The target is a DUF4265 domain-containing protein.

Target sequence: MEHATKVHVRLAVEGGWPPVAFEEVSVKALGDHLYELASPPAFANRLAVGDVVRVVHHGSPEQVWVDSIIESSGHSTVRVVFFRAAGQDSEDNLRRELVRLGAKIHETTLDGMISVDIPAEVDYEAVRTVLQEGESRNFWEFDEGAISSLHDRDA

Starting minibinder sequence: SLEELVEEAKEEAREILKKMIKKDGPYGDGARLMAFFNIRMRKRYKEPPEKRRKALKKFLENAYLKVKDMKSLSEEDKEEFKSQIKELLFRLS

This is the structural model for those sequences.
């Protein structure tokens, strides 16, 4: 059994956001300082599940940091922050709908925020429509952290 | 001008949220409010000032209600944050 490995991603903090200067993401080792992302980031942009990254070792104690993206997987990453007043029903409905559409939900360390992996084969316009509908009803806000070329119709 | 009023209120709201995070920690309710705030304001930055005012006002109304329920804050801190939010809401009215 292989254990999940974590690597650090440095964050650009502006105006007090994000609330931390780095985050850890789960990865699978591929050898030769290459890793495949296994979880969608909560704060980092431009990274998605399945992306191949090169890392560097830095610091004391030594930690492993993402240095560059070597290969894009075609997955996209979105984040959803639920509006507390919308209640649990809206959250539960969104989770079911995202899973039905083929997306994969990851909890974040920030309660009320989820990170969503959108596989390359998923119809992102269908996902985006559901997200936009709830946004317009003030159920949540959503952030398009990384939209792959396969999902970006305006590229 | 309305543009200046909205921008001033937005930046003051950000400062209130930063103070909440310092008290509440980077993964608590203050951080959740900051996440919501930044996404909302970023998505609407090109909208007319009146629409941005309404979006900011609606956020602050909800933030006010949430501060009342933040158990991680002392009652003194809750009253301070609520007072600051109410002042912004008055200026945006």
């Amino acid at each position: 059994m292989e254990h999940a490995t974590k690597v650090h991603v440095r964050l650009a903090v502006e105006g007090g956001w994000p609330p931390v200067a780095f985050e850890e993401v789960s990865v699978k080792a591929l050898g030769d300082h290459l890793y495949e992302l296994a979880s969608p980031p909560a704060f980092a942009n431009r990274l998605a599940v399945g992306d191949v990254v090169r890392v560097v070792h830095h610091g004391s104690p030594e930690q492993v940091w993402v240095d560059s993206i070597i290969e894009s997987s075609g997955h996209s990453t979105v984040r959803v922050v639920f509006f507390r007043a919308a209640g649990q029903d809206s959250e539960d409905n969104l989770r079911r709908e995202l899973v039905r559409l083929g997306a994969k939900i990851h909890e974040t360390t920030l309660d009320g925020m989820i990170s969503v992996d959108i596989p390359a084969e998923v119809d992102y316009e269908a996902v985006r429509t559901v997200l936009q509908e709830g946004e317009s009803r003030n159920f949540w806000e959503f952030d398009e952290g990384a939209i792959s070329s396969l999902h970006d119709r305006d590229a | 001008s309305l543009e200046e009023l909205v921008e001033e209120a937005k930046e003051e709201a950000r400062e209130i949220l930063k103070k909440m995070i310092k008290k509440d920690g980077p993964y608590g309710d203050g951080a959740r409010l900051m996440a919501f705030f930044n996404i909302r304001m970023r998505k609407r930055y090109k909208e007319p000032p009146e629409k941005r005012r309404k979006a900011l006002k609606k956020f602050l109304e909800n933030a006010y209600l949430k501060v009342k329920d933040m158990k991680s804050l002392s009652e003194e801190d809750k009253e301070e944050f609520k007072s600051q939010i109410k002042e912004l809401l008055f200026r945006l009215s």

All structures and binding effects described here are computed predictions; none is measured.

## Trial 1: Arg40→His

Arg40, in the binder's second helix, forms a salt bridge with target Glu141 and a hydrogen bond to target Asn138. With histidine there, the modelled interaction gets weaker, so the starting design stays. His40 hydrogen-bonds to Glu141 but loses the salt bridge and Asn138, probably because it is shorter and mostly uncharged.

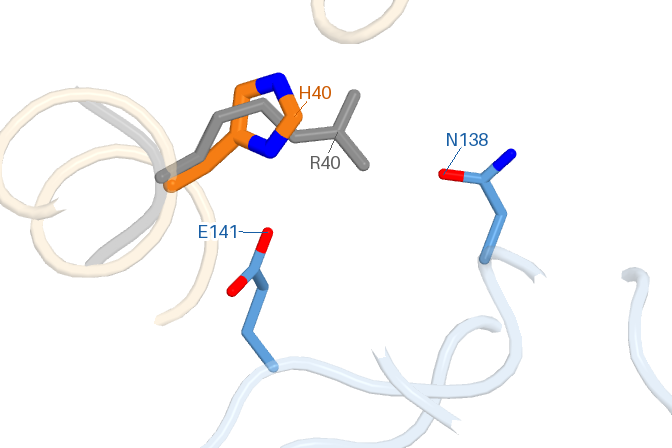
Arg40→His beside target Asn138 and Glu141, with the old side chain gray, the new one orange and target residues blue. Dashes in these pictures mark polar contacts in a single prediction; the text goes by what most predictions agree on, which may be fewer bonds.

## Trial 2: Arg14→Gln + Asn62→Asp

Binder Arg14, in the first helix, rests against target Gly15, and Asn62, in the third, against target Phe83. The pair gives a predicted gain and is carried forward. Both contacts persist, and Asp62 adds a hydrogen bond to target Asn138. That bond may help, but neither change is tested alone.

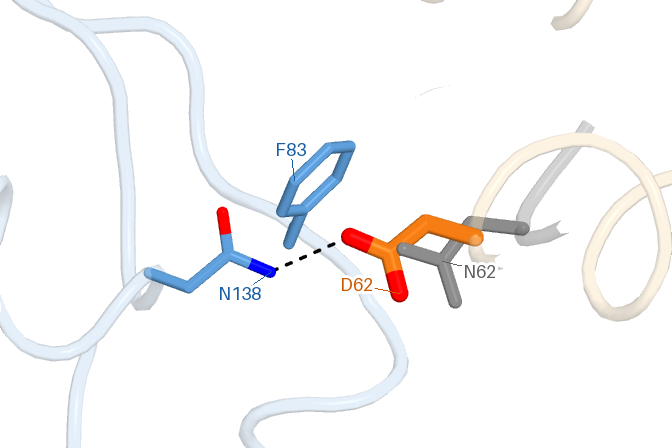
Asn62→Asp with target Phe83 and Asn138.

## Trial 3: Tyr27→Gln + Arg44→Pro

The binder's loop residue Tyr27 touches target Thr109, while Arg44, in its second helix, forms salt bridges with target Glu135 and Glu141. This pair is predicted to be severely damaging and is dropped. No reliable bound arrangement emerges. Proline removes a positive charge and may distort the helix, and glutamine gives up an aromatic surface; either could be responsible.

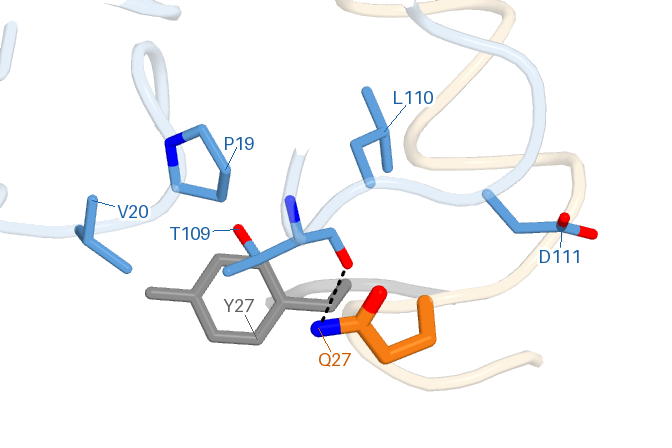
Tyr27→Gln with target Pro19, Val20, Thr109, Leu110 and Asp111.

## Trial 4: Phe36→Leu

From the binder's second helix, Phe36 contacts target Val81, Phe83, Trp140 and Glu141. The modelled interaction gets much stronger, and leucine joins the best design so far. Leu36 exchanges Trp140 for target Phe82 and keeps the other contacts. Binder Pro26, Ala31 and Arg32 gain contacts with target Val20, Pro19 and Leu110, respectively, suggesting that the smaller side chain lets the helix and preceding loop settle more snugly.

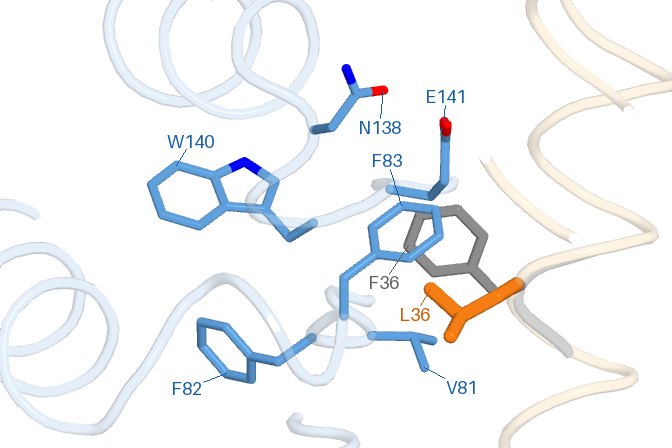
Phe36→Leu among target Val81, Phe82, Phe83, Trp140 and Glu141.

## Trial 5: Leu65→Thr

Leu65, in the binder's third helix, lies against target Arg84. The change brings a predicted loss, and leucine stays. Thr65 makes no lasting contact with the target, probably because it is too short to reach the arginine.

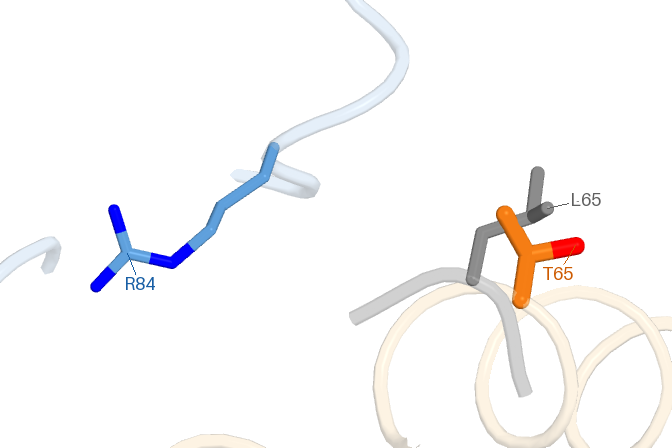
Leu65→Thr with target Arg84.

## Trial 6: Ala31→Trp

Binder Ala31, early in the second helix, touches target Pro19. Tryptophan makes the modelled interaction much weaker and is not kept. It reaches target Leu110 as well as Pro19, but binder Pro26 loses its contacts with target Pro19 and Val20. The bulky ring may wedge the binder's loop away.

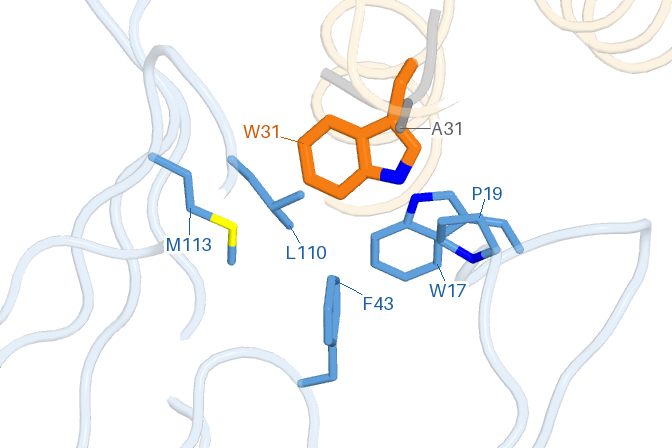
Ala31→Trp with target Trp17, Pro19, Phe43, Leu110 and Met113.

## Trial 7: Lys58→Asn

Lys58, in the binder's third helix, leans on target Asn138. Asparagine is predicted to be tolerated, with no clear benefit, so the best design so far keeps lysine. Asn58 only grazes Asn138, which suggests that this contact contributes little.

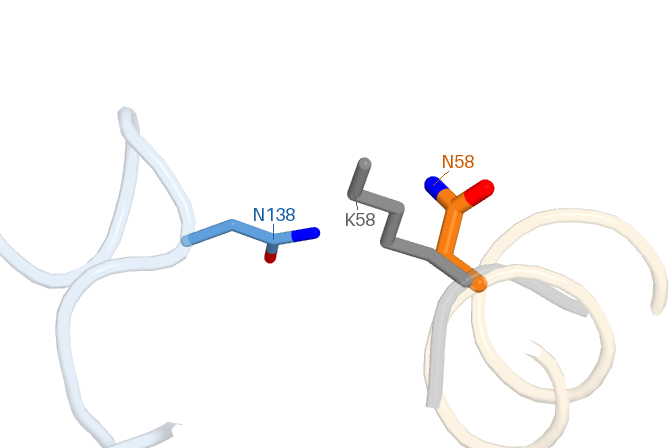
Lys58→Asn with target Asn138.

## Trial 8: Arg32→Lys

Arg32, in the binder's second helix, hydrogen-bonds to the backbone of target Phe82 and touches target Leu110 and Gly112. The result is a large predicted loss, and lysine is discarded. Lys32 keeps the charge, the hydrogen bond and Gly112, but trades Leu110 for target Val81. Binder Leu36 loses Phe82, and binder Asp62 loses its hydrogen bond to the backbone of target Ala85. These modest shifts do not readily explain so large an effect.

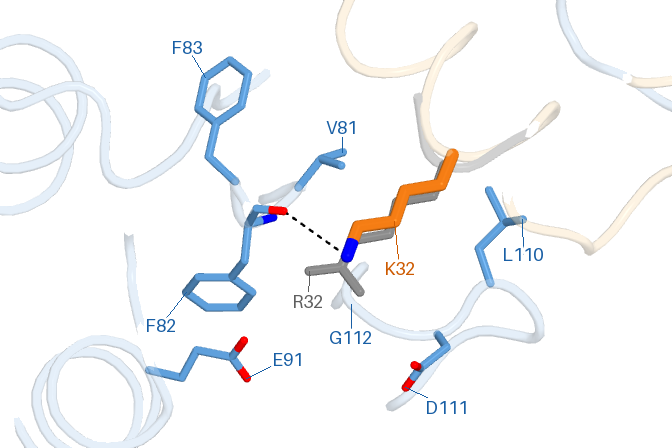
Arg32→Lys with target Val81, Phe82, Leu110 and Gly112.

## Trial 9: Pro26→Leu

In the binder's loop, Pro26 sits against target Pro19 and Val20. Leucine is predicted to be damaging, so proline remains. Leu26 retains only Pro19, while binder Tyr27 loses Val20 and binder Ala31 loses Pro19. Proline's rigid ring probably holds the loop in a shape that suits this surface.

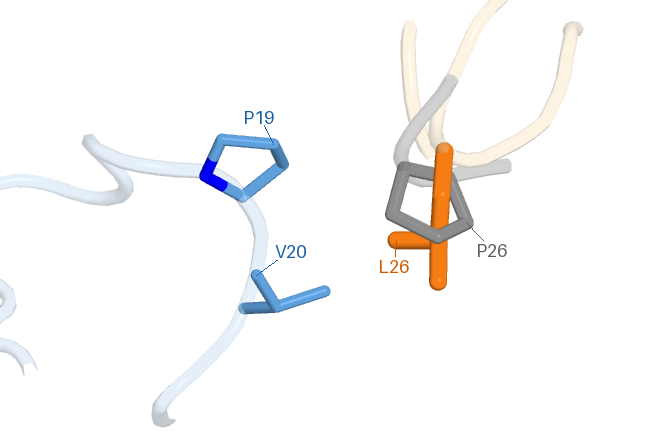
Pro26→Leu with target Pro19 and Val20.

## Trial 10: Ala31→Val + Asp62→Trp

Binder Ala31 touches target Pro19. In the best design so far, binder Asp62 contacts target Phe83 and Arg84 and hydrogen-bonds to the backbone of target Arg84 and Ala85. Together the changes cause a large predicted loss, and neither is kept. Val31 contacts target Leu110 instead of Pro19, and Trp62 touches Phe83 and Ala85 without those hydrogen bonds. Binder Pro26 comes away from the target, as it does with Trp31. Crowding and lost hydrogen bonds are both plausible causes.

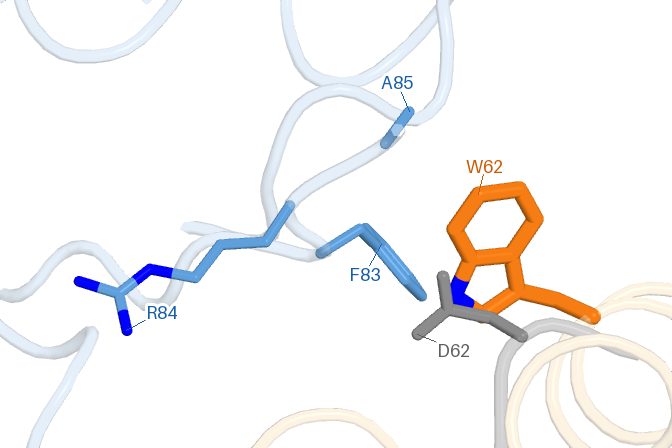
Asp62→Trp with target Phe83, Arg84 and Ala85.

## Trial 11: Arg32→Thr

Binder Arg32 still reaches the backbone of target Phe82 and lies against target Leu110 and Gly112. Threonine is predicted to be advantageous and is carried forward. It keeps Gly112 and hydrogen-bonds to the backbone of target Asp111 instead, while binder Tyr27 picks up Leu110. A short hydroxyl side chain seems to suit this target loop, even though binder Asp29 now sits near the like charge of Asp111.

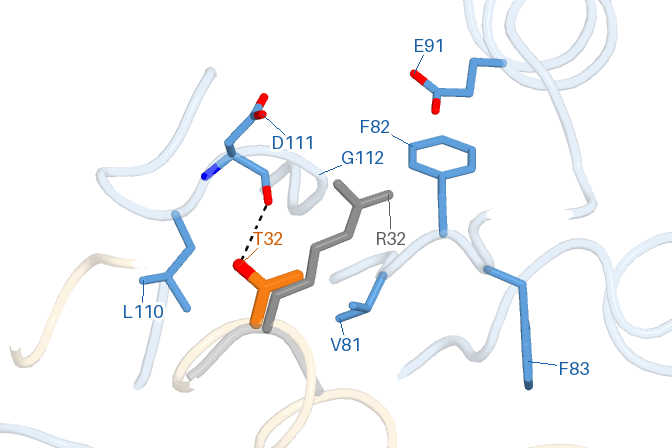
Arg32→Thr with target Phe82, Leu110, Asp111 and Gly112.

## Trial 12: Thr32→Ile

Binder Thr32 hydrogen-bonds to the backbone of target Asp111 and touches target Gly112. With isoleucine the modelled interaction gets weaker, so threonine stays. Ile32 spreads across target Val81, Leu110, Asp111 and Gly112, but its side chain cannot hydrogen-bond. Since both residues are β-branched, the hydroxyl appears to be worth more here than extra nonpolar contact.

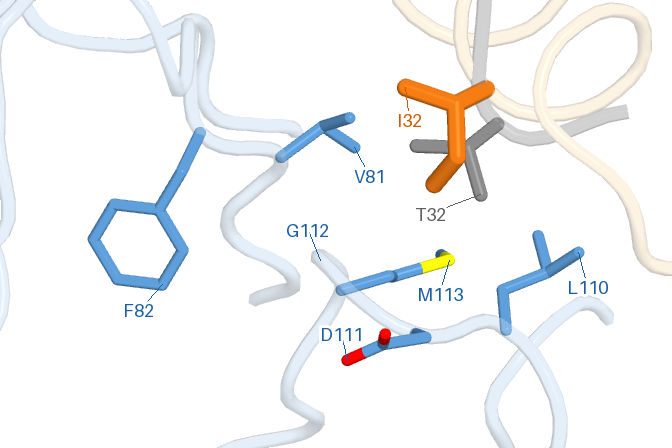
Thr32→Ile with target Val81, Leu110, Asp111 and Gly112.

## Trial 13: Thr32→Asn + Arg40→Tyr

Binder Thr32 engages target Asp111 and Gly112, and binder Arg40 engages target Phe83, Asn138 and Glu141. A large predicted loss follows, and both changes are dropped. Asn32 preserves the hydrogen bond to the Asp111 backbone. Tyr40 rests on Phe83 and Glu141 without the salt bridge or the bond to Asn138. This echoes His40 and casts suspicion on tyrosine, though asparagine may contribute too.

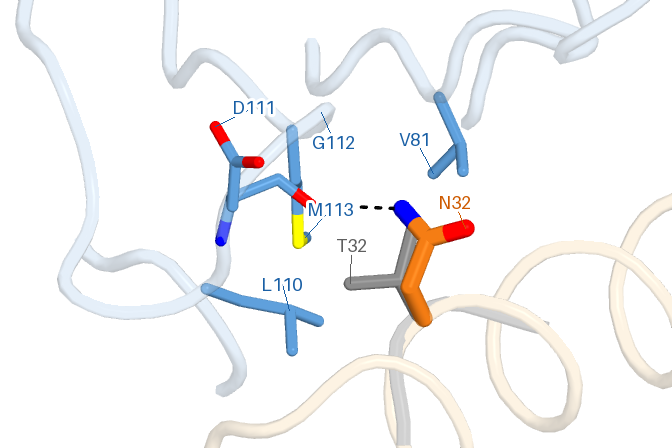
Thr32→Asn with target Leu110, Asp111 and Gly112.

## Trial 14: Leu65→Gln

Binder Leu65 still contacts target Arg84. Glutamine is predicted to be strongly damaging and is not kept. Like threonine, it finds no stable contact with the target. Because glutamine is long enough, reach alone is an unlikely explanation: leucine's nonpolar bulk probably matters, against Arg84 or within the binder's own fold.

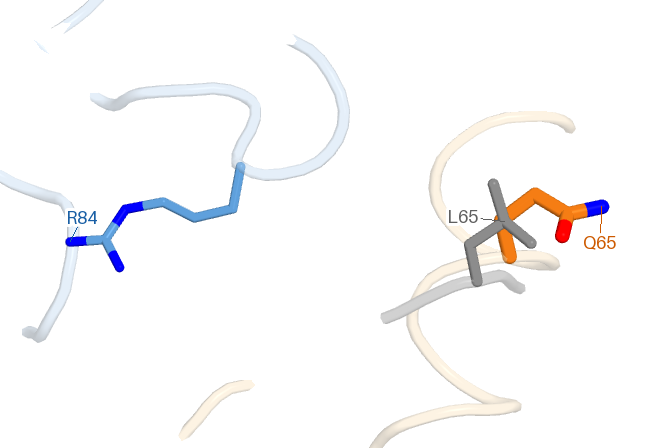
Leu65→Gln with target Arg84.

## Trial 15: Met34→Arg + Phe59→Val

Met34, in the binder's second helix, lies on target Trp17, while Phe59, in its third, only brushes target Phe83. The modelled interaction is essentially unchanged, and the pair is not adopted. Arg34 keeps Trp17 and hydrogen-bonds to the backbone of target Gly15, and Val59 settles against Phe83. Binder Gln14 loses its own bond to Gly15, so gains and losses may cancel.

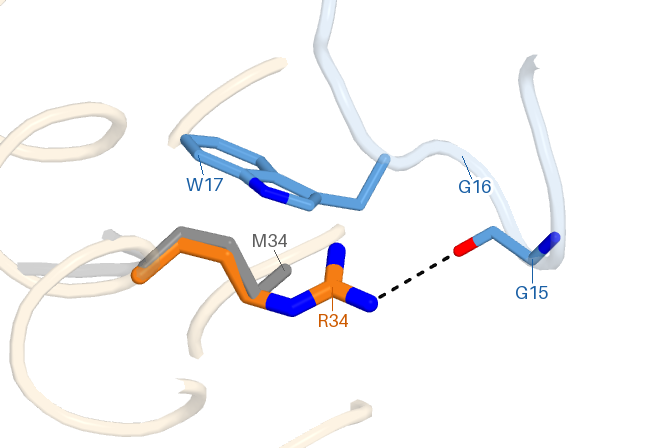
Met34→Arg with target Gly15, Gly16 and Trp17.

## What the predictions favor

The best design overall comes from trial 11. It carries Arg14→Gln + Arg32→Thr + Phe36→Leu + Asn62→Asp and shows a large predicted gain over the start, with a confidently modelled interface.

Final sequence: SLEELVEEAKEEAQEILKKMIKKDGPYGDGATLMALFNIRMRKRYKEPPEKRRKALKKFLEDAYLKVKDMKSLSEEDKEEFKSQIKELLFRLS

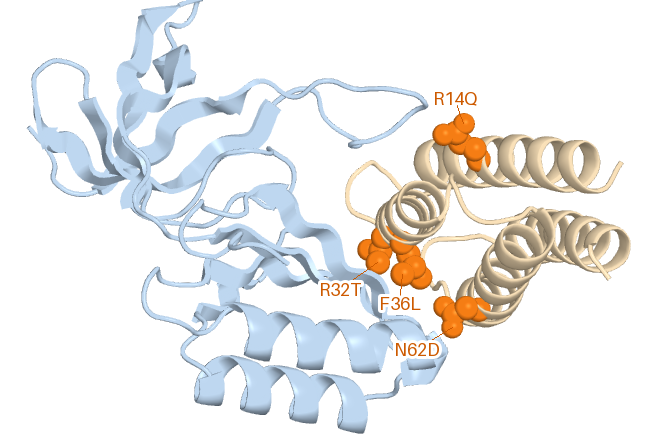
The final complex, with the target pale blue, the binder pale orange and side chains that differ from the start as orange spheres.

The binder's second helix carries most of the interface, and the predictions favor restrained size in its first half. They prefer alanine at 31 against target Pro19, threonine at 32 for the backbone of target Asp111, and leucine rather than phenylalanine at 36 against target Val81 and Phe83. Binder Met34, Ala35 and Asn38 cover target Trp17.

Further along, binder Arg40, Arg42, Lys43 and Arg44 meet the acidic patch of target Glu135, Glu141 and Asp143. Positive charge appears to suit this stretch, although only Arg40 is tested alone.

On the binder's flanks, the predictions favor proline at 26 against target Pro19 and Val20, and leucine at 65 against target Arg84. Binder Gln14, Tyr27 and Asp62 have support only from paired changes, while position 58 and, jointly, 34 and 59 show some freedom.

The predictions disfavor tryptophan at 31, lysine or isoleucine at 32, leucine at 26, polar residues at 65 and giving up the salt bridge at 40. Neither conserving a charge nor touching more of the target guarantees a predicted gain.